# Variants of a minibinder against a Mesorhizobium DUF2007 protein

The target was a DUF2007 domain-containing protein from Mesorhizobium.

Target sequence: MSGKLVTAAIYDNRPKAEVCVSMLAAYGIYALATHMSDSRLGLIHVQVVDSDVEAAKGLIGSVPEEGD

Starting binder sequence: MIREVERIIGELRSPSLRRMLALLFSRRVIENFMRTRPRVPLFMAESALRRLAEIDPGDRSAAELRAAFRRLAVILRAGAERAERAMGLNN

Folding the sequences together gives this model.
Amino acid sequence: MSGKLVTAAIYDNRPKAEVCVSMLAAYGIYALATHMSDSRLGLIHVQVVDSDVEAAKGLIGSVPEEGD
Amino acid sequence: MIREVERIIGELRSPSLRRMLALLFSRRVIENFMRTRPRVPLFMAESALRRLAEIDPGDRSAAELRAAFRRLAVILRAGAERAERAMGLNN
Repeated sequence: MSGKLVTAAIYDNRPKAEVCVSMLAAYGIYALATHMSDSRLGLIHVQVVDSDVEAAKGLIGSVPEEGD
Repeated sequence: MIREVERIIGELRSPSLRRMLALLFSRRVIENFMRTRPRVPLFMAESALRRLAEIDPGDRSAAELRAAFRRLAVILRAGAERAERAMGLNN
């Protein structure tokens, strides 16, 4: 049995996603910033193990922010 | 300390960066950690700096965030040290 990576947040640039990853790490949640190669908007997904996804969303607010 | 954090966040030029950091470093979040695990907000800022250092130096969002987190780390370290001293007296 293995955990799957699922999306907890989506950001419009890599710096935002990396800050999000660092925040989750401080709460003990492992996360990755993944560029989705087929995304039409060039979006960066912050992915966590499926068992952590609800905790991650609660900590960071998972609604995507579109940039300036 | 909280006013200083809010000032640094408010100086960010990007509205979306201001919103993101205001949520992550809200008064409630910082005050809760200062009473329980006072070094956590500092560790968040330091971790962010390490990750941002890997991004292209020309990226404006990364540059803005690095400058903000450098300033936040100074403030959050001082706050954590003060809270740790007080925790020896607050049982």

All structures and binding effects described here were predicted computationally, and none was measured in an experiment.

1. With L24D+M44V+R82E, the binder's predicted affinity fell below that of the starting design. Binder Leu24 and Met44 had rested against target Met23, with Met44 also reaching target Ala26, while binder Arg82 had no stable contact. The candidate could not be placed reliably on the target. A carboxylate beside a nonpolar methionine was a plausible cause, although no mutation was tested separately.

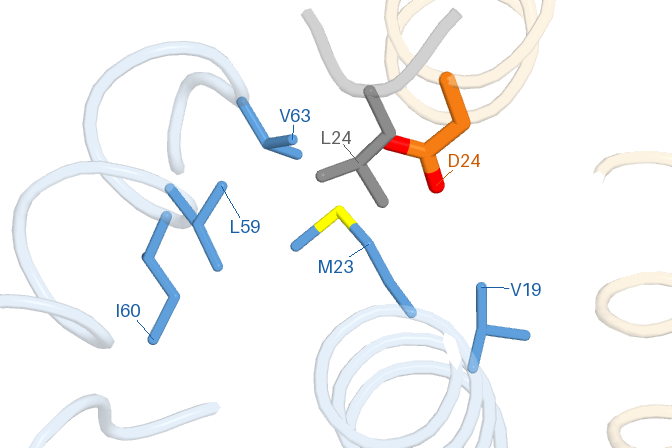
L24D is shown with the old side chain in gray, the new one in orange and target Val19, Met23, Leu59, Ile60 and Val63 in blue. Only one of the repeated predictions is pictured each time, with dashes for its possible hydrogen bonds; a bond that most other predictions lack is treated as absent in the text.

2. When S14N+S16E+S47L was applied, the running best remained the better predicted binder. Binder Ser16 had hydrogen-bonded to target Lys16, binder Ser47 had lain against target Ser22, and binder Ser14 had lacked a consistent partner. No dependable binding mode emerged, so contacts could not show which mutation was responsible.

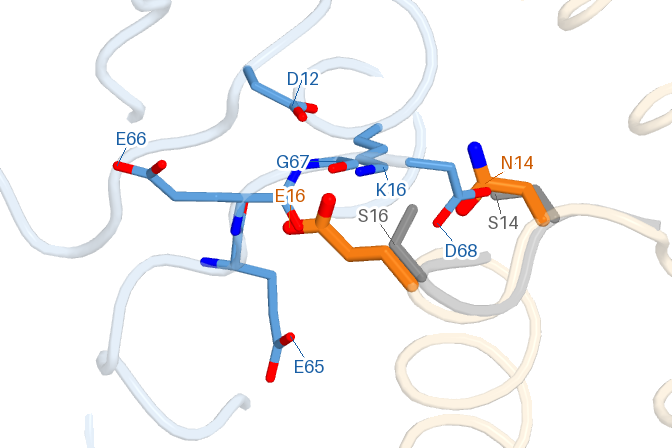
S16E and S14N are overlaid on the earlier pose near target Asp12, Lys16 and Glu65 to Asp68.

3. With L21Q in place, the binder was predicted to underperform the running best. Binder Leu21 had only grazed target Val19, yet the candidate's placement became uncertain. So slight a contact explained little, though the leucine may have supported the binder's own hydrophobic packing.

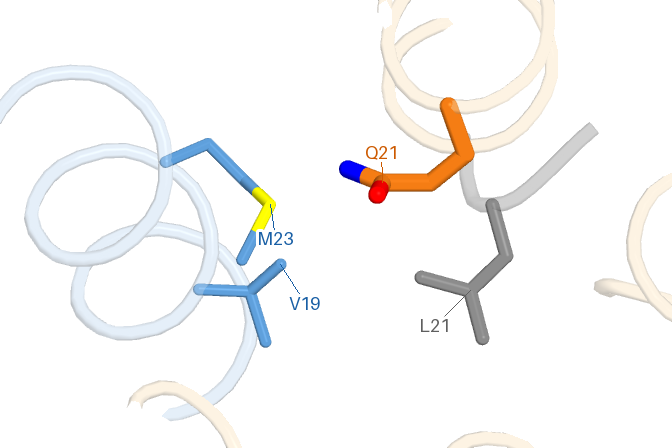
L21Q is shown beside target Val19 and Met23.

4. Carrying F33L+S47D raised the binder's predicted affinity, and this candidate became the running best. In binder helix 4, Asp47 kept the contact with target Ser22 and added a hydrogen bond, as did the backbone of binder Met44. Binder Leu33 only brushed target Tyr27, where phenylalanine had packed, and binder Phe25 and Leu52 lost target Met23 and Val19, respectively. The bonding around Ser22 may have outweighed these losses, but neither mutation was isolated.

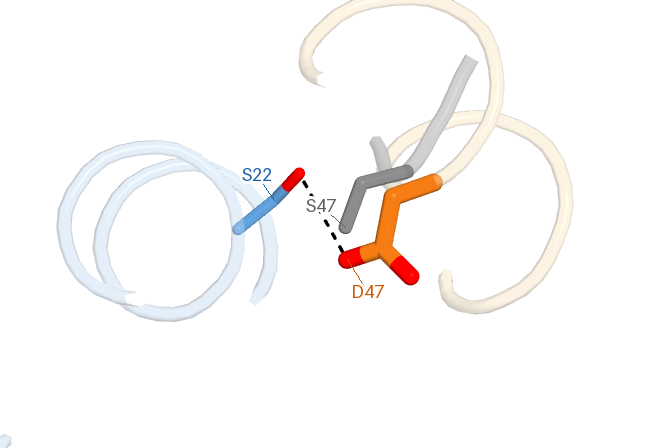
S47D is shown with target Ser22.

5. Once L24W was introduced, the running best was outperformed in the predictions, and the mutation was carried forward. Leu24, in binder helix 2, had contacted only target Met23. Trp24 spread across target Val19, Cys20, Met23 and Ile60 and hydrogen-bonded to the backbone of target Leu59 and Ile60. The indole probably suited this site by combining a broad nonpolar face with an NH donor. Among other changes, binder Arg19 gained a salt bridge to target Glu65, while binder Met20 lost target Tyr11 and Cys20.

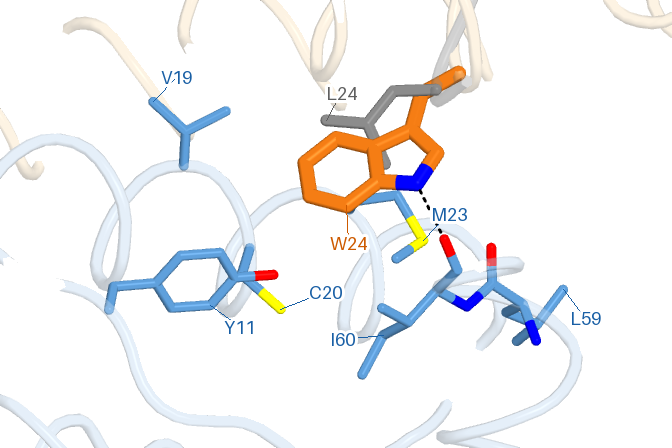
L24W is shown among target Tyr11, Val19, Cys20, Met23, Leu59 and Ile60.

6. With D59K in place, the binder fell far short of the running best in predicted binding. Asp59, in a binder loop, had sat against target Pro15, and the lysine candidate had no reliable pose. The charge reversal may have caused repulsion from nearby target Arg14 or unsettled the loop.

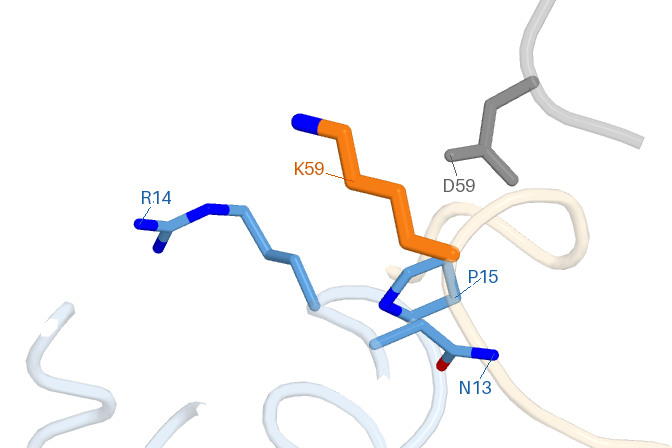
D59K is overlaid on the earlier pose beside target Asn13, Arg14 and Pro15.

7. When the binder carried L17I+M44H+A48I, its computed affinity dropped sharply. Binder Ile17 still met target Lys16, but binder His44 kept only target Ala26 and lost Met23. Binder Ile48 lacked the backbone hydrogen bond that alanine had made to target Ser22. The binder shifted, also losing its hydrogen bond to target Lys16 and its salt bridge to target Glu65. Added bulk at position 48 or polarity at 44 may have displaced helix 4.

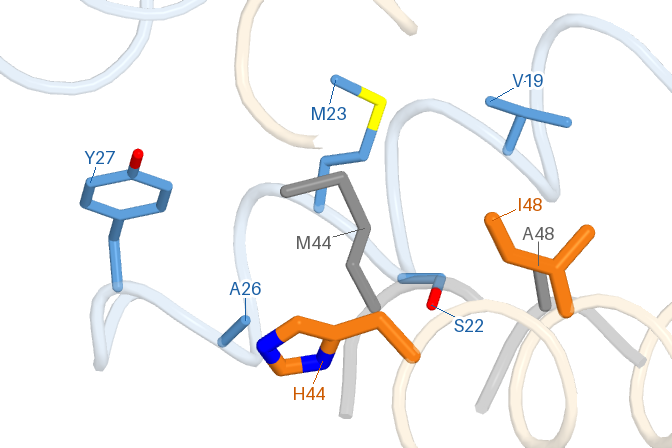
M44H and A48I are shown with target Val19, Ser22, Met23, Ala26 and Tyr27.

8. After S14D+M44T+R51L, the running best remained by far the better predicted binder. Binder Ser14 had hydrogen-bonded to target Asp68, and binder Met44 had covered target Met23 and Ala26. Binder Arg51 had lain along target Glu18 and Val21 while bonding to Ser22. The candidate's position could not be established. Adding an acid near Asp68 and removing a positive charge near Glu18 could both have been unfavorable, as could the smaller, polar threonine.

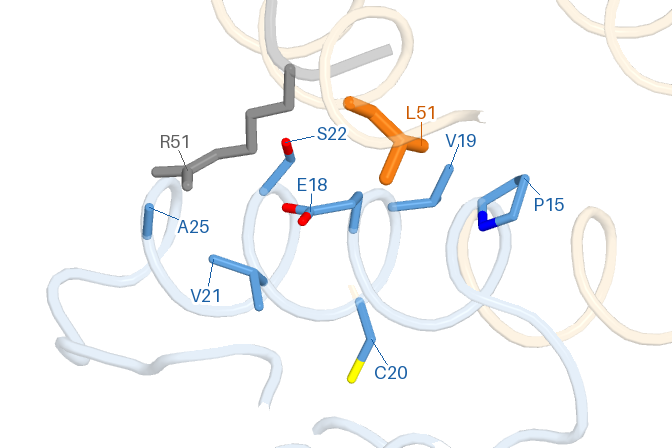
R51L is overlaid on the earlier pose near target residues including Glu18, Val21 and Ser22.

9. With F69D, the binder was predicted to underperform the running best by a wide margin. Phe69, in binder helix 5, had pressed against target Val19, and its replacement left no convincing complex. The likely cost was exchanging an aromatic ring for a charge in nonpolar surroundings.

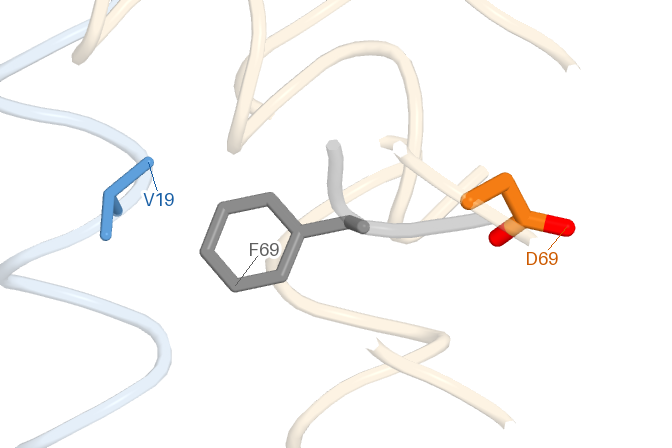
F69D is overlaid on the earlier pose beside target Val19.

10. Carrying R37V+I55Y lowered the binder's modelled affinity greatly. Binder Val37 lost the arginine's marginal contact with target Ala26 and Tyr27. Binder loop residue Ile55 had contacted target Arg14 and Pro15, whereas Tyr55 kept Arg14, left Pro15 and hydrogen-bonded to target Glu18. Binder Asp59 also lost Pro15, and binder Arg51 lost its bond to target Ser22. The new hydrogen bond apparently did not compensate.

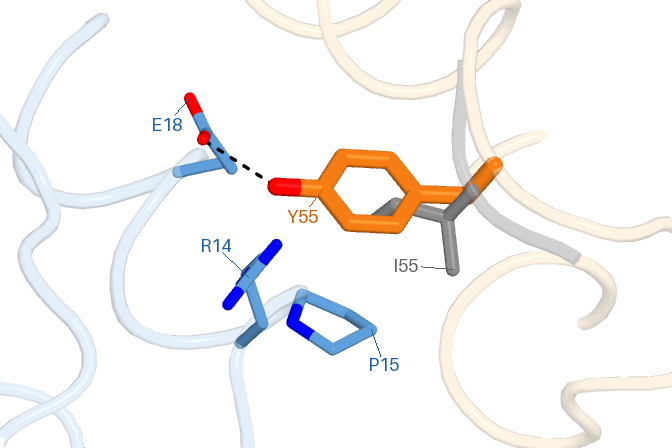
I55Y is shown with target Arg14, Pro15 and Glu18.

11. When F43L+L52A was applied, the running best stayed far ahead in predicted binding. In binder helix 4, Phe43 had covered target Ala25 and Ala26, and Leu52 had met target Pro15. No trustworthy pose was obtained. Both mutations removed nonpolar bulk, and either could have loosened the fit.

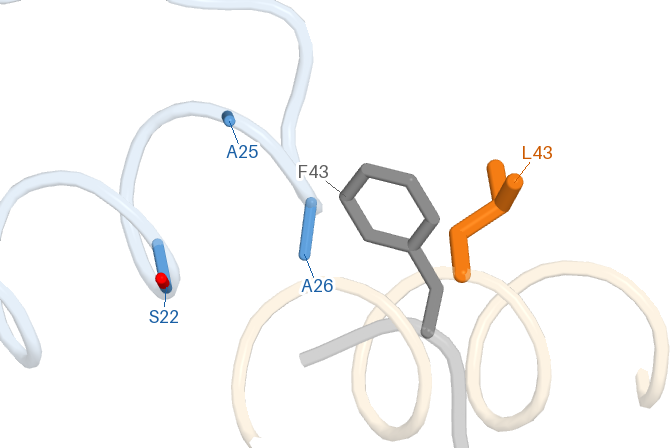
F43L is overlaid on the earlier pose near target Ser22, Ala25 and Ala26.

12. With W24M in place, the binder underperformed the running best in the predictions. Binder Met24 retained target Val19 and Met23, but lost the packing against target Cys20 and Ile60 and the hydrogen bonds to the target backbone. Binder Arg19, Leu23 and Val40 also lost contacts. This suggested that a flexible hydrophobic chain could not replace the breadth and hydrogen bonding of the indole.

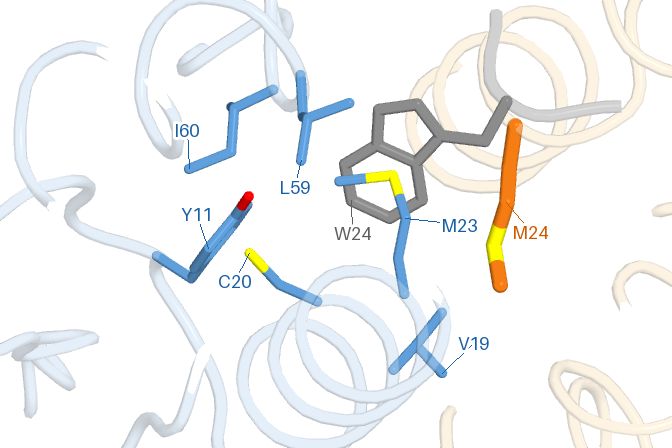
W24M is shown among target Tyr11, Val19, Cys20, Met23, Leu59 and Ile60.

13. When the binder carried M44Y+S61N, its predicted affinity fell. Binder Tyr44 kept target Met23, exchanged Ala26 for Val19 and Ser22, and bonded to the Val19 backbone. Binder Asn61 stayed against target Pro15 but lacked the serine's hydrogen bond to target Asn13. Binder Met20 lost target Val19, and binder Arg19 lost its salt bridge. Together these losses may have exceeded what the tyrosine added.

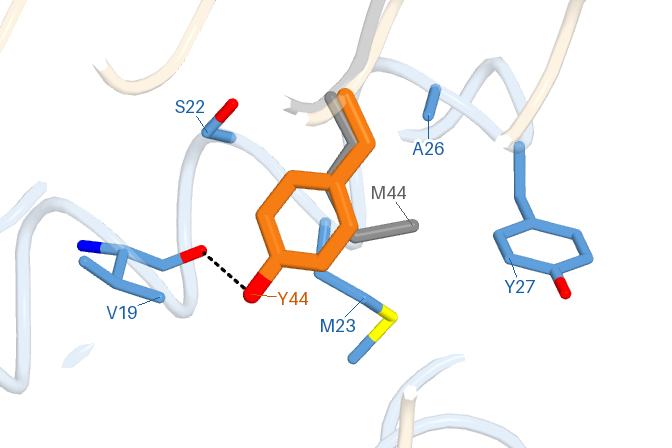
M44Y is shown with target Val19, Ser22, Met23, Ala26 and Tyr27.

14. Once V40I+M44I+N90P was introduced, the running best was surpassed in predicted binding, and all three mutations were carried forward. Binder Ile40 reached target Tyr27, where valine had met target Ala26, and binder Leu33 now also settled against Tyr27. Binder Ile44 preserved the contacts with target Met23 and Ala26, binder position 90 still had no stable partner, and the salt bridge to target Glu65 disappeared. Better nonpolar coverage of Tyr27 was a plausible explanation, though no single mutation could be credited.

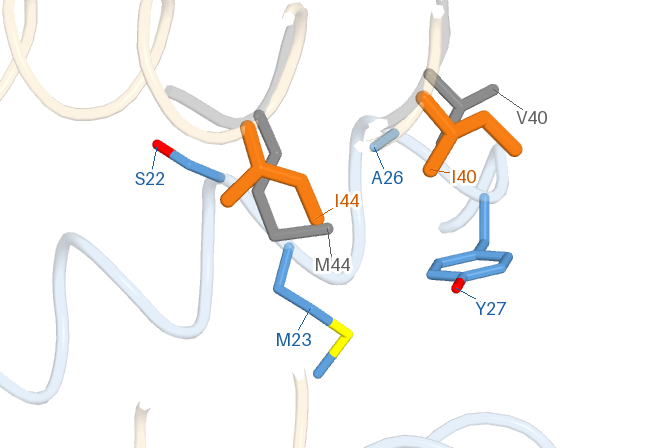
M44I and V40I are shown with target Ser22, Met23, Ala26 and Tyr27.

15. With S16R+W24V in place, the binder was predicted to fall far behind the running best. Binder Arg16 exchanged the hydrogen bond to target Lys16 for bonds to the backbone of target Ile10 and Val63. Binder Val24 contacted only target Met23 and Tyr27, without the tryptophan's hydrogen bonds. The pose moved, and binder Met20 left target Lys16 and Val19. Losing the indole probably contributed, as in candidate 12, but the arginine's share was unresolved.

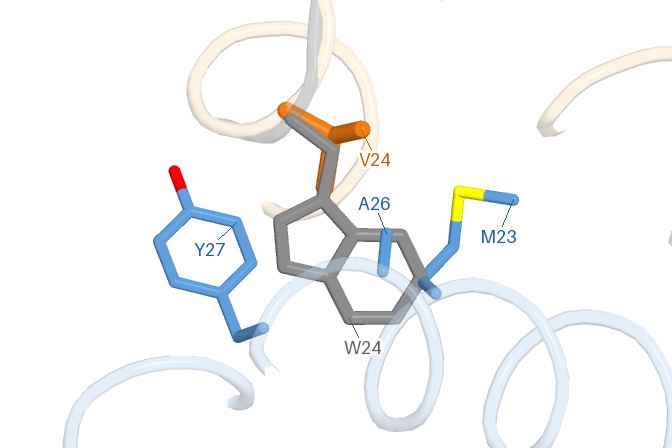
W24V is shown near target Met23, Ala26 and Tyr27, with the earlier binder overlaid on the new pose.

16. When the binder carried L23G+F43R+D47Y, its predicted affinity held about steady, and the running best was retained. Binder position 23 remained peripheral, and binder Arg43 kept target Ala26 but lost Ala25. Binder Tyr47 covered target Ser22, Ala25 and Ala26, with a backbone hydrogen bond to Ser22. Binder Leu52 regained target Val19, while binder Trp24, Arg51 and Asp59 gave up some contact. Gains and losses may have cancelled, with the tyrosine covering the surface vacated by phenylalanine.

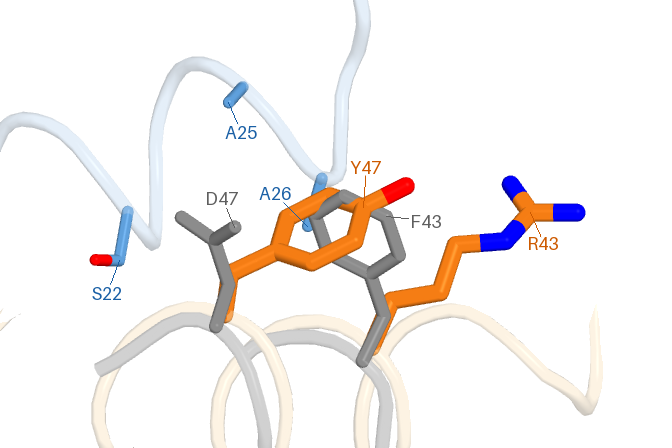
D47Y and F43R are shown with target Ser22, Ala25 and Ala26.

The best design overall was candidate 14, which carried L24W+F33L+V40I+M44I+S47D+N90P. It was predicted to bind far better than the starting design, and its interface was modelled with confidence.

Final binder sequence: MIREVERIIGELRSPSLRRMLALWFSRRVIENLMRTRPRIPLFIAEDALRRLAEIDPGDRSAAELRAAFRRLAVILRAGAERAERAMGLPN

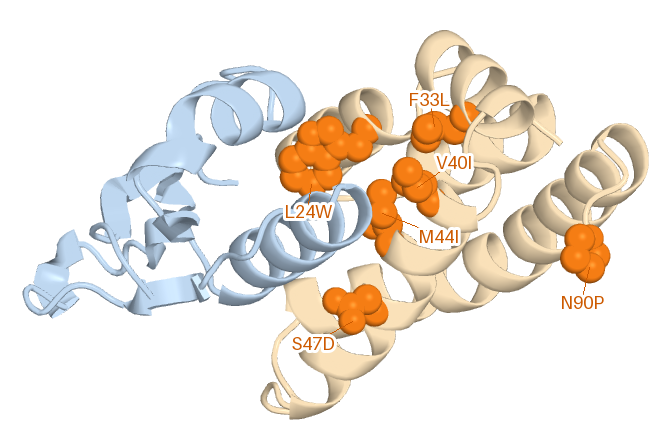
The final complex is shown with the target in pale blue, the binder in pale orange and the side chains that differ from the start as orange spheres.

Overall, the predictions favored nonpolar coverage of the target helix from Pro15 to Tyr27. The clearest preference was tryptophan at binder position 24, spanning target Val19, Cys20, Met23 and Ile60 and bonding to the backbone. Binder Phe69 supplied an aromatic ring against target Val19, and aliphatic binder residues 33, 40 and 44 covered target Met23, Ala26 and Tyr27. Binder Leu52, Ile55 and Asp59 helped enclose target Pro15.

The favored polar arrangement, supported only by combined mutations, paired binder Ser16 with target Lys16, binder Ser61 with target Asn13, and binder Arg51 with target Glu18. Target Ser22 was met by binder Asp47 and a small Ala48, although tyrosine at 47 was tolerated alongside other changes. The predictions argued against smaller side chains at binder position 24, glutamine at 21, lysine at 59 and aspartate at 69. They also disfavored combinations that gained new hydrogen bonds at the expense of existing packing on target Pro15 or Val19.